# Designing a minibinder against a GNAT family acetyltransferase

The target is a GNAT family acetyltransferase from Gammaproteobacteria.

Target sequence: MTRLWNDLDKDISRKLKVQPELFFVAEVDGNVIASAMAGYDGHRSAIYYLVVSPAYQGRGVGRLLTGHIEEHLASIGCPKLDIHVRSSNKSVLALYHSLGYSVEDTLCAAKRLIPDTIKRGSGFG

Starting binder: SDLDEEIEEELPIETLAIDDPDDDKKIIKILRKVASSFEKIPPEDEGYQEFALGLFRKLRYLKSLFKNSKHKKIYELLEEIIDEFGETYGFDFN

Here is the predicted structure of the unmutated complex.
């Protein structure tokens, strides 16, 4: 094997440039009113952290931004797009359902590796 | 016309993306819009906390993507925005 160790490093850097985690915003008159991250690493794709400014919630901004992300990912060859939503967030679940997303018969398991800060003892009694 | 859809002064919503890490001009333009938008969010408005935190977390992630020396100006701009708004909202950061 005549591999240069730098070839692997360049390959990783090239992937980050071609298929980076993408940062999307929606704006009105220069003001950002929604944002999301999305990515496709050649195996998994997902939208992360979609947030909409409170003043613009319920006005189709999330749908518009999601559609733009879908078009972008499709244009770079992404065949499938996942979302991660709290099961209690029924309005966001309804949005994605209306956009053709369906809940898969698969569970996500997670482990926190860095504990959250706990603020007890100063609390509300 | 009897189509009086009120011609709302429709909010001209545009979508922008950081999708080419070598397009410094576009990246700086978008980051300046983000910074301007943070300045307009009152830090005491609880209703905006999740929106502000969502933007802040994304900026921290973007900073990690621009860590190499080729993007020094973008990295420094991200640092300035993150530091200012982390302080303003009381967000902890690395």

All structures and binding changes here are computational predictions, not observations.

## p.Glu14His/p.Lys58Asn

How is p.Glu14His/p.Lys58Asn expected to bind relative to the starting design?

Likely about as well. On the binder's strand, His14 removes a negative charge beside target Glu27 and keeps their backbone pairing. On helix 3, Asn58 preserves lysine's hydrogen bonds to target Ser35 and the Tyr49 backbone. The starting design remains the current lead.

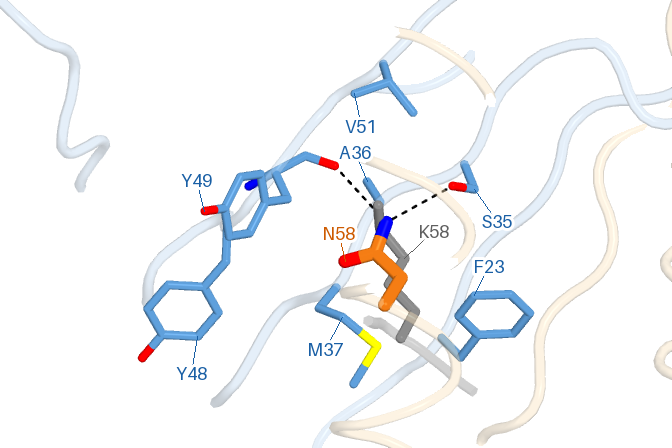
Around p.Lys58Asn lie target Phe23, Ser35, Met37 and Tyr49, with the old side chain gray, the new orange and the target's residues blue. Only one of the repeated predictions is pictured each time, with dashes for its possible hydrogen bonds; the discussion ignores those that don't recur across predictions.

## p.Pro12Ile/p.Lys58Asn

Does p.Pro12Ile/p.Lys58Asn hurt or help predicted binding?

It helps. Binder Pro12 only grazes the target, whereas Ile12 forms a backbone hydrogen bond with target Glu27, plausibly because it has the amide hydrogen proline lacks. The binder shifts, and Glu14 gives up that pairing. Asn58 again keeps lysine's hydrogen bonds. Neither edit is tested alone, and both enter the current lead.

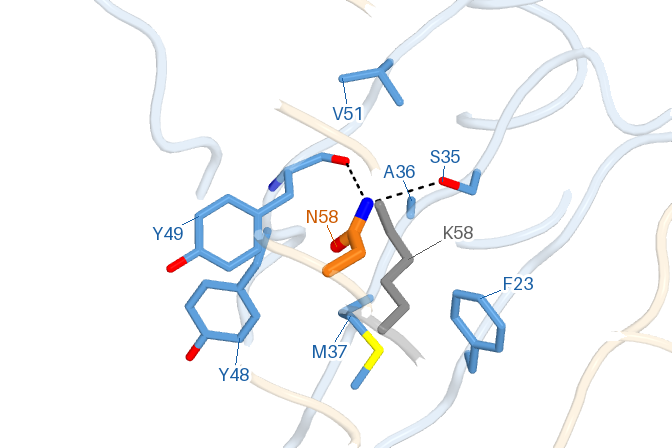
The p.Lys58Asn edit is shown with target Ser35, Met37 and Tyr49.

## p.Ile7Thr

What happens to binding when the binder carries p.Ile7Thr?

It is predicted to deteriorate. Ile7, in helix 1, brushes target Arg59, while threonine makes no lasting contact. So small a difference hardly explains the setback, and the edit is dropped.

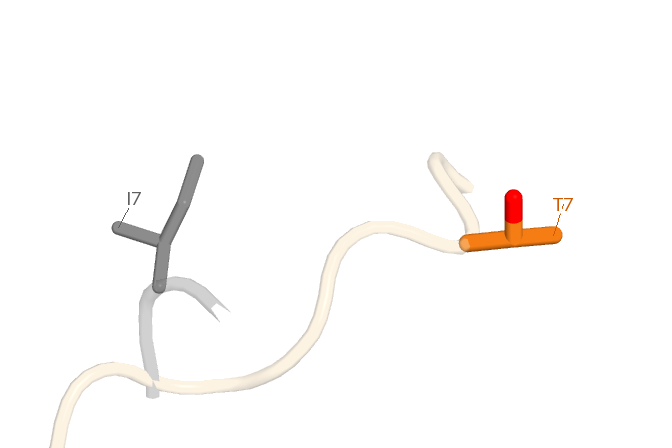
The p.Ile7Thr site is shown with the old binder overlaid on the new pose and no target residue nearby.

## p.Lys33Tyr/p.Glu79Asp

Is p.Lys33Tyr/p.Glu79Asp a predicted upgrade or downgrade?

A downgrade. In binder helix 2, Tyr33 rests against target Glu27 and Gly30 but forfeits lysine's salt bridge to Glu27. Position 79, in helix 4, has no stable target contact either way. A poor fit for the ring is possible but unproven. The current lead stands.

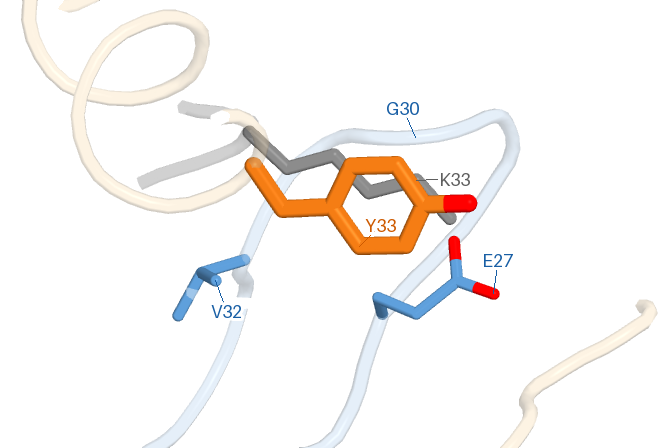
The overlay shows p.Lys33Tyr beside target Glu27, Gly30 and Val32.

## p.Glu10Ala/p.Lys33Leu

Could you tell me whether p.Glu10Ala/p.Lys33Leu gains or loses predicted affinity?

Neither. Binder position 10 stays at the fringe of the interface. Leu33 also gives up the salt bridge, but touches target Glu27, Gly30 and Val32, and binder Asp4 gains a bridge to target Arg59. These gains may compensate, so the Lys33 bridge looks replaceable. Neither edit is kept.

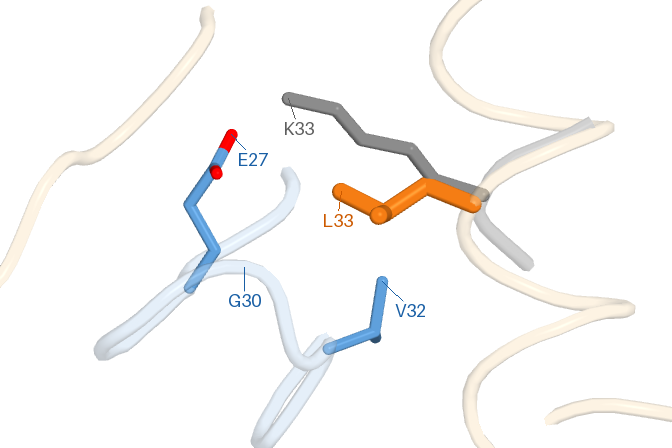
Target Glu27, Gly30 and Val32 surround p.Lys33Leu.

## p.Glu10Arg/p.Phe51Ser

True or false: p.Glu10Arg/p.Phe51Ser weakens predicted binding?

True. Binder Arg10 gains a salt bridge to target Asp29. However, Phe51 in helix 3 spreads over target Ile33, Ala34 and Val51 through Pro54, and little serine reaches only Pro54. The lost hydrophobic packing probably outweighs the new charge pair, though the edits are not separated. Both are discarded.

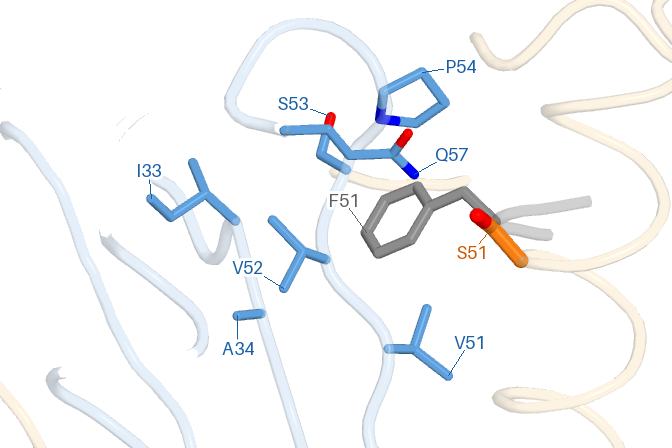
The p.Phe51Ser edit is shown with target Ile33, Ala34 and Val51 through Pro54.

## p.Val34Ile/p.Glu79Trp

How should p.Val34Ile/p.Glu79Trp compare with the current lead?

Its binding is likely comparable. Binder Ile34 meets target Val32 just as valine does, so the extra carbon finds no new partner. Trp79, like glutamate, stays off the interface. The current lead is unchanged.

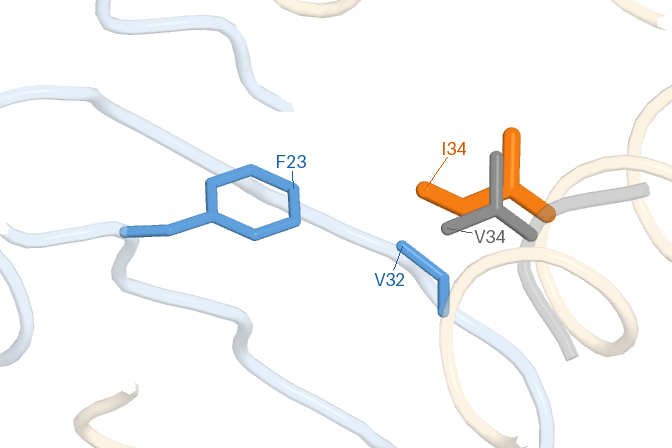
Target Phe23 and Val32 are drawn near p.Val34Ile.

## p.Asp2Leu

Does p.Asp2Leu help or hurt in the model?

Neither. Near the binder's N-terminus, neither aspartate nor leucine holds on to the target, so the added hydrophobic surface apparently has nothing to cover. Asp2 stays.

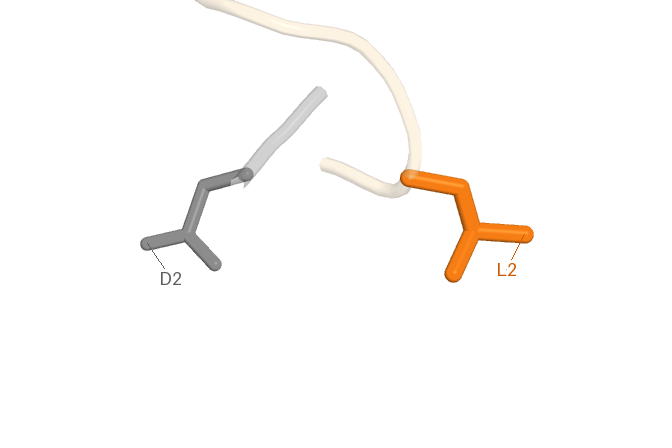
The overlay shows p.Asp2Leu with no target residue close enough to draw.

## p.Leu62Phe

What does p.Leu62Phe do to binding?

Binding probably improves. This helix 3 position contacts target Phe23 and Met37 before and after, but an aromatic ring may fill the hydrophobic patch better. Binder Asn58 and Leu59 now reach Phe23 too, although Ile18 loses its hold on target Glu21. This mutant becomes the current lead.

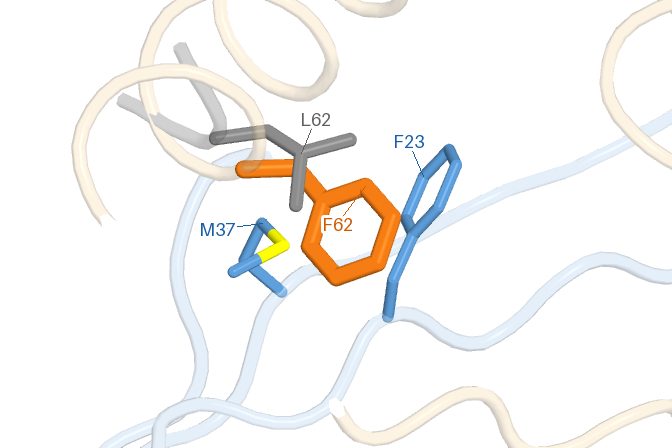
Target Phe23 and Met37 flank p.Leu62Phe.

## p.Leu3Tyr/p.Glu87Asn

Does the model make p.Leu3Tyr/p.Glu87Asn an upgrade or a downgrade?

It is a sideways move. Binder Leu3 skims target Gly58 and Arg59, and tyrosine skims only Gly58. Position 87, in helix 4, makes no sustained contact with either side chain. Neither edit carries forward.

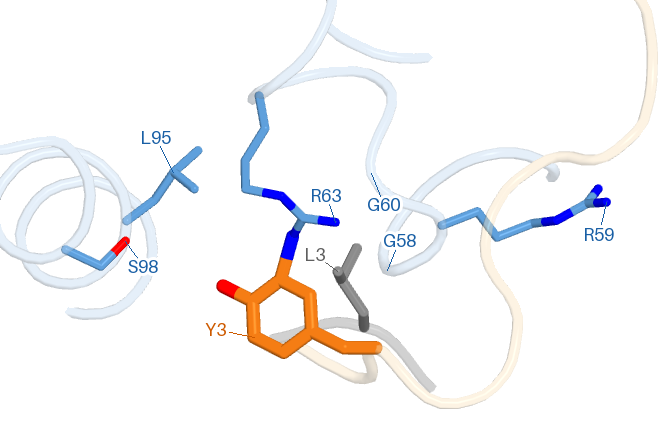
The p.Leu3Tyr edit is shown near target Gly58, Arg59, Gly60 and Arg63.

## p.Ser37Thr

Would you expect p.Ser37Thr to gain or lose affinity?

Neither is predicted. Threonine keeps the hydroxyl that bonds binder helix 2 to the backbone of target Val32. It adds packing there, but binder Val34 loses its own contact with Val32, perhaps cancelling the benefit. Ser37 remains.

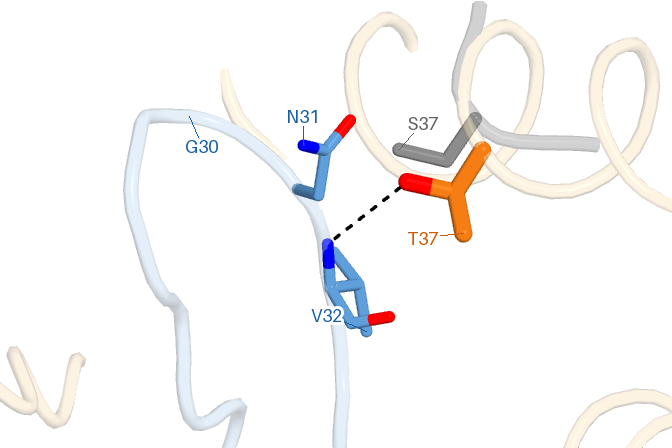
Target Gly30, Asn31 and Val32 lie beside p.Ser37Thr.

## p.Glu87Gln

True or false: p.Glu87Gln makes a weaker binder?

False; predicted binding barely shifts. The edit removes a charge from a binder position that does not engage the target, as either glutamate or glutamine. The current lead stays.

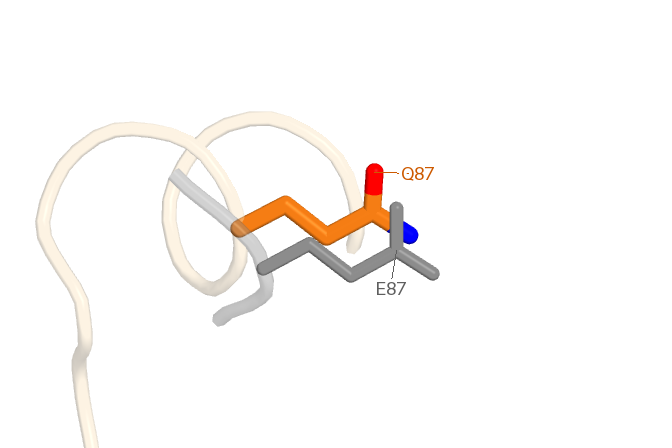
The p.Glu87Gln site has no target residue within drawing range.

## p.Leu11Arg/p.Lys33Asn

What is expected of p.Leu11Arg/p.Lys33Asn against the current lead?

Likely impaired binding. Leu11, in the loop before the binder's strand, nestles among target Ala26, Ile33 and Leu64. Arginine abandons them for Val28 and a salt bridge with Asp29. Binder Asn33 replaces the salt bridge to target Glu27 with a hydrogen bond. Since an earlier mutant tolerates losing that bridge, the vacated hydrophobic site is the likelier cause. Both edits are dropped.

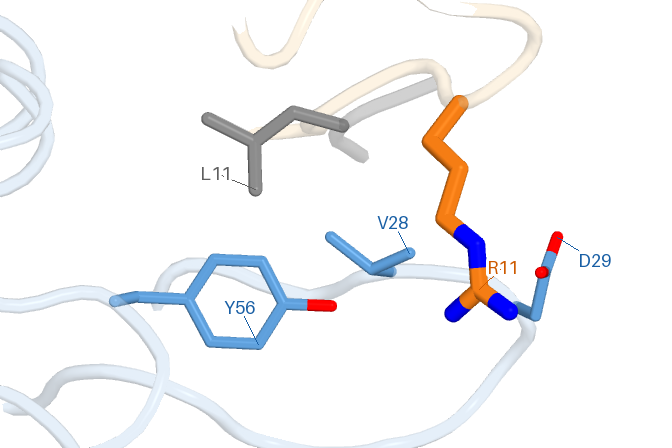
The overlay shows p.Leu11Arg with target Val28, Asp29 and Tyr56.

## p.Phe62Glu

Is p.Phe62Glu predicted to hurt or help?

It hurts badly. Binder Glu62 still touches target Phe23 but loses Met37. Placing a carboxylate against a nonpolar patch probably costs it its surrounding water with little in return, a penalty that leucine and phenylalanine both avoid. Phe62 stays.

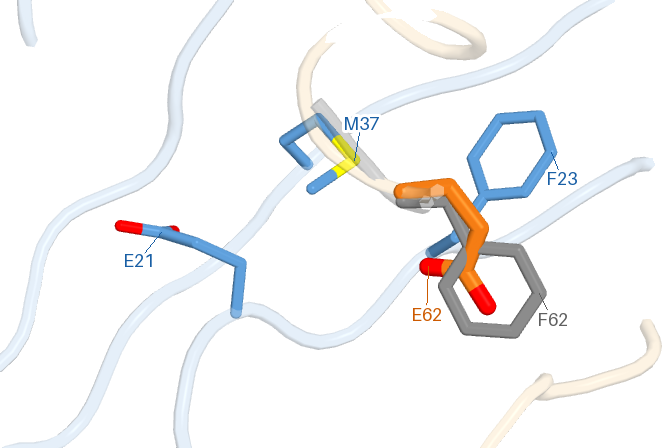
Target Glu21, Phe23 and Met37 surround p.Phe62Glu.

## p.Ile13Leu/p.Ile30Arg

What becomes of binding with p.Ile13Leu/p.Ile30Arg?

It is predicted to deteriorate sharply. Leu13, on the binder's strand, retains isoleucine's contacts with target Ala26, Leu65 and His68. In helix 2, Ile30 leans on target Val25, while arginine finds no steady partner. That exchange of hydrophobic packing for charge is the main suspect, though it is not isolated. Neither edit is retained.

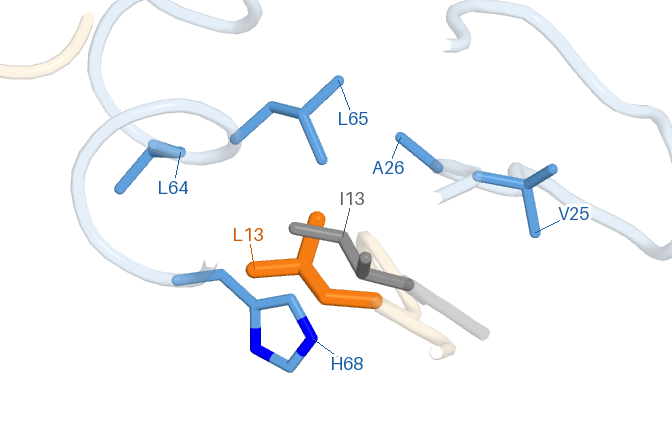
The p.Ile13Leu edit is shown among target Val25, Ala26, Leu64, Leu65 and His68.

## p.Glu14Tyr/p.Tyr61Trp

In the prediction, is p.Glu14Tyr/p.Tyr61Trp an upgrade or a downgrade?

An upgrade. Binder Tyr14 keeps the backbone pairing with target Val25 and replaces a like-charge encounter with Glu27 by a hydrogen bond and packing. In helix 3, Trp61 loses tyrosine's hydrogen bond to target Glu21, but still contacts Glu21, Met37 and Tyr48 and extends to Tyr49. Either edit could contribute, and both enter the current lead.

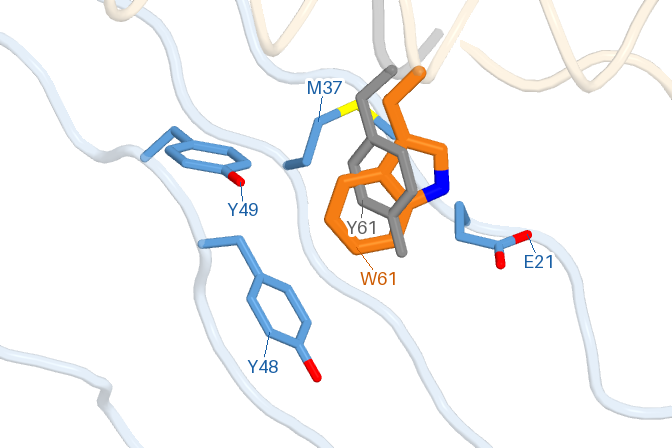
Target Glu21, Met37, Tyr48 and Tyr49 surround p.Tyr61Trp.

## The final design

Which design is best overall?

The one carrying p.Pro12Ile/p.Glu14Tyr/p.Lys58Asn/p.Tyr61Trp/p.Leu62Phe. It is predicted to bind far better than the starting design, and its interface is modelled with confidence.

Final binder: SDLDEEIEEELIIYTLAIDDPDDDKKIIKILRKVASSFEKIPPEDEGYQEFALGLFRNLRWFKSLFKNSKHKKIYELLEEIIDEFGETYGFDFN

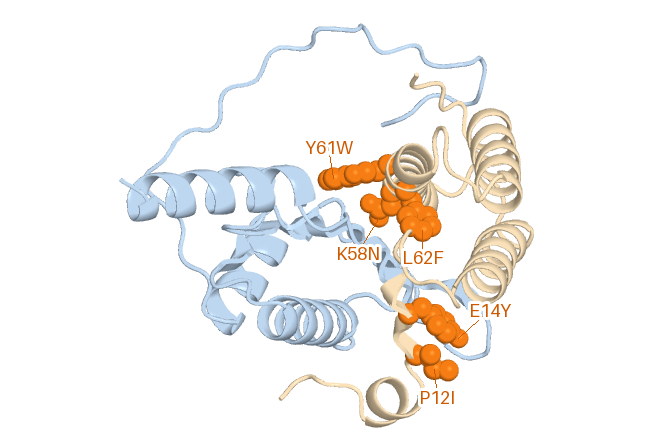
The final complex shows the target in pale blue, the binder in pale orange and the changed side chains as orange spheres.

## What does this target want from a binder?

The predictions favor a strand that pairs with target Phe23, Val25 and Glu27 through binder residues 16, 14 and 12. Position 12 appears to suit a residue with a free backbone amide. Tyrosine at 14 can hydrogen-bond to Glu27, whereas merely removing the negative charge, in the histidine mutant, brings no evident gain.

They also favor hydrophobic side chains over the target's nonpolar patches. The clearest case is binder Phe62 against target Phe23. Results from paired edits suggest keeping binder Leu11, Ile30 and Phe51, and are consistent with a broad aromatic at 61. Ile7 is preferred to threonine. Among these contacts, binder Ser37 and Asn58 supply hydrogen bonds to the target's backbone.

The predictions argue against charged or small polar residues at those hydrophobic positions. New salt bridges to target Asp29 do not rescue mutants that give up such packing, and the edits tried at peripheral binder positions 2, 3, 79 and 87 offer no predicted benefit.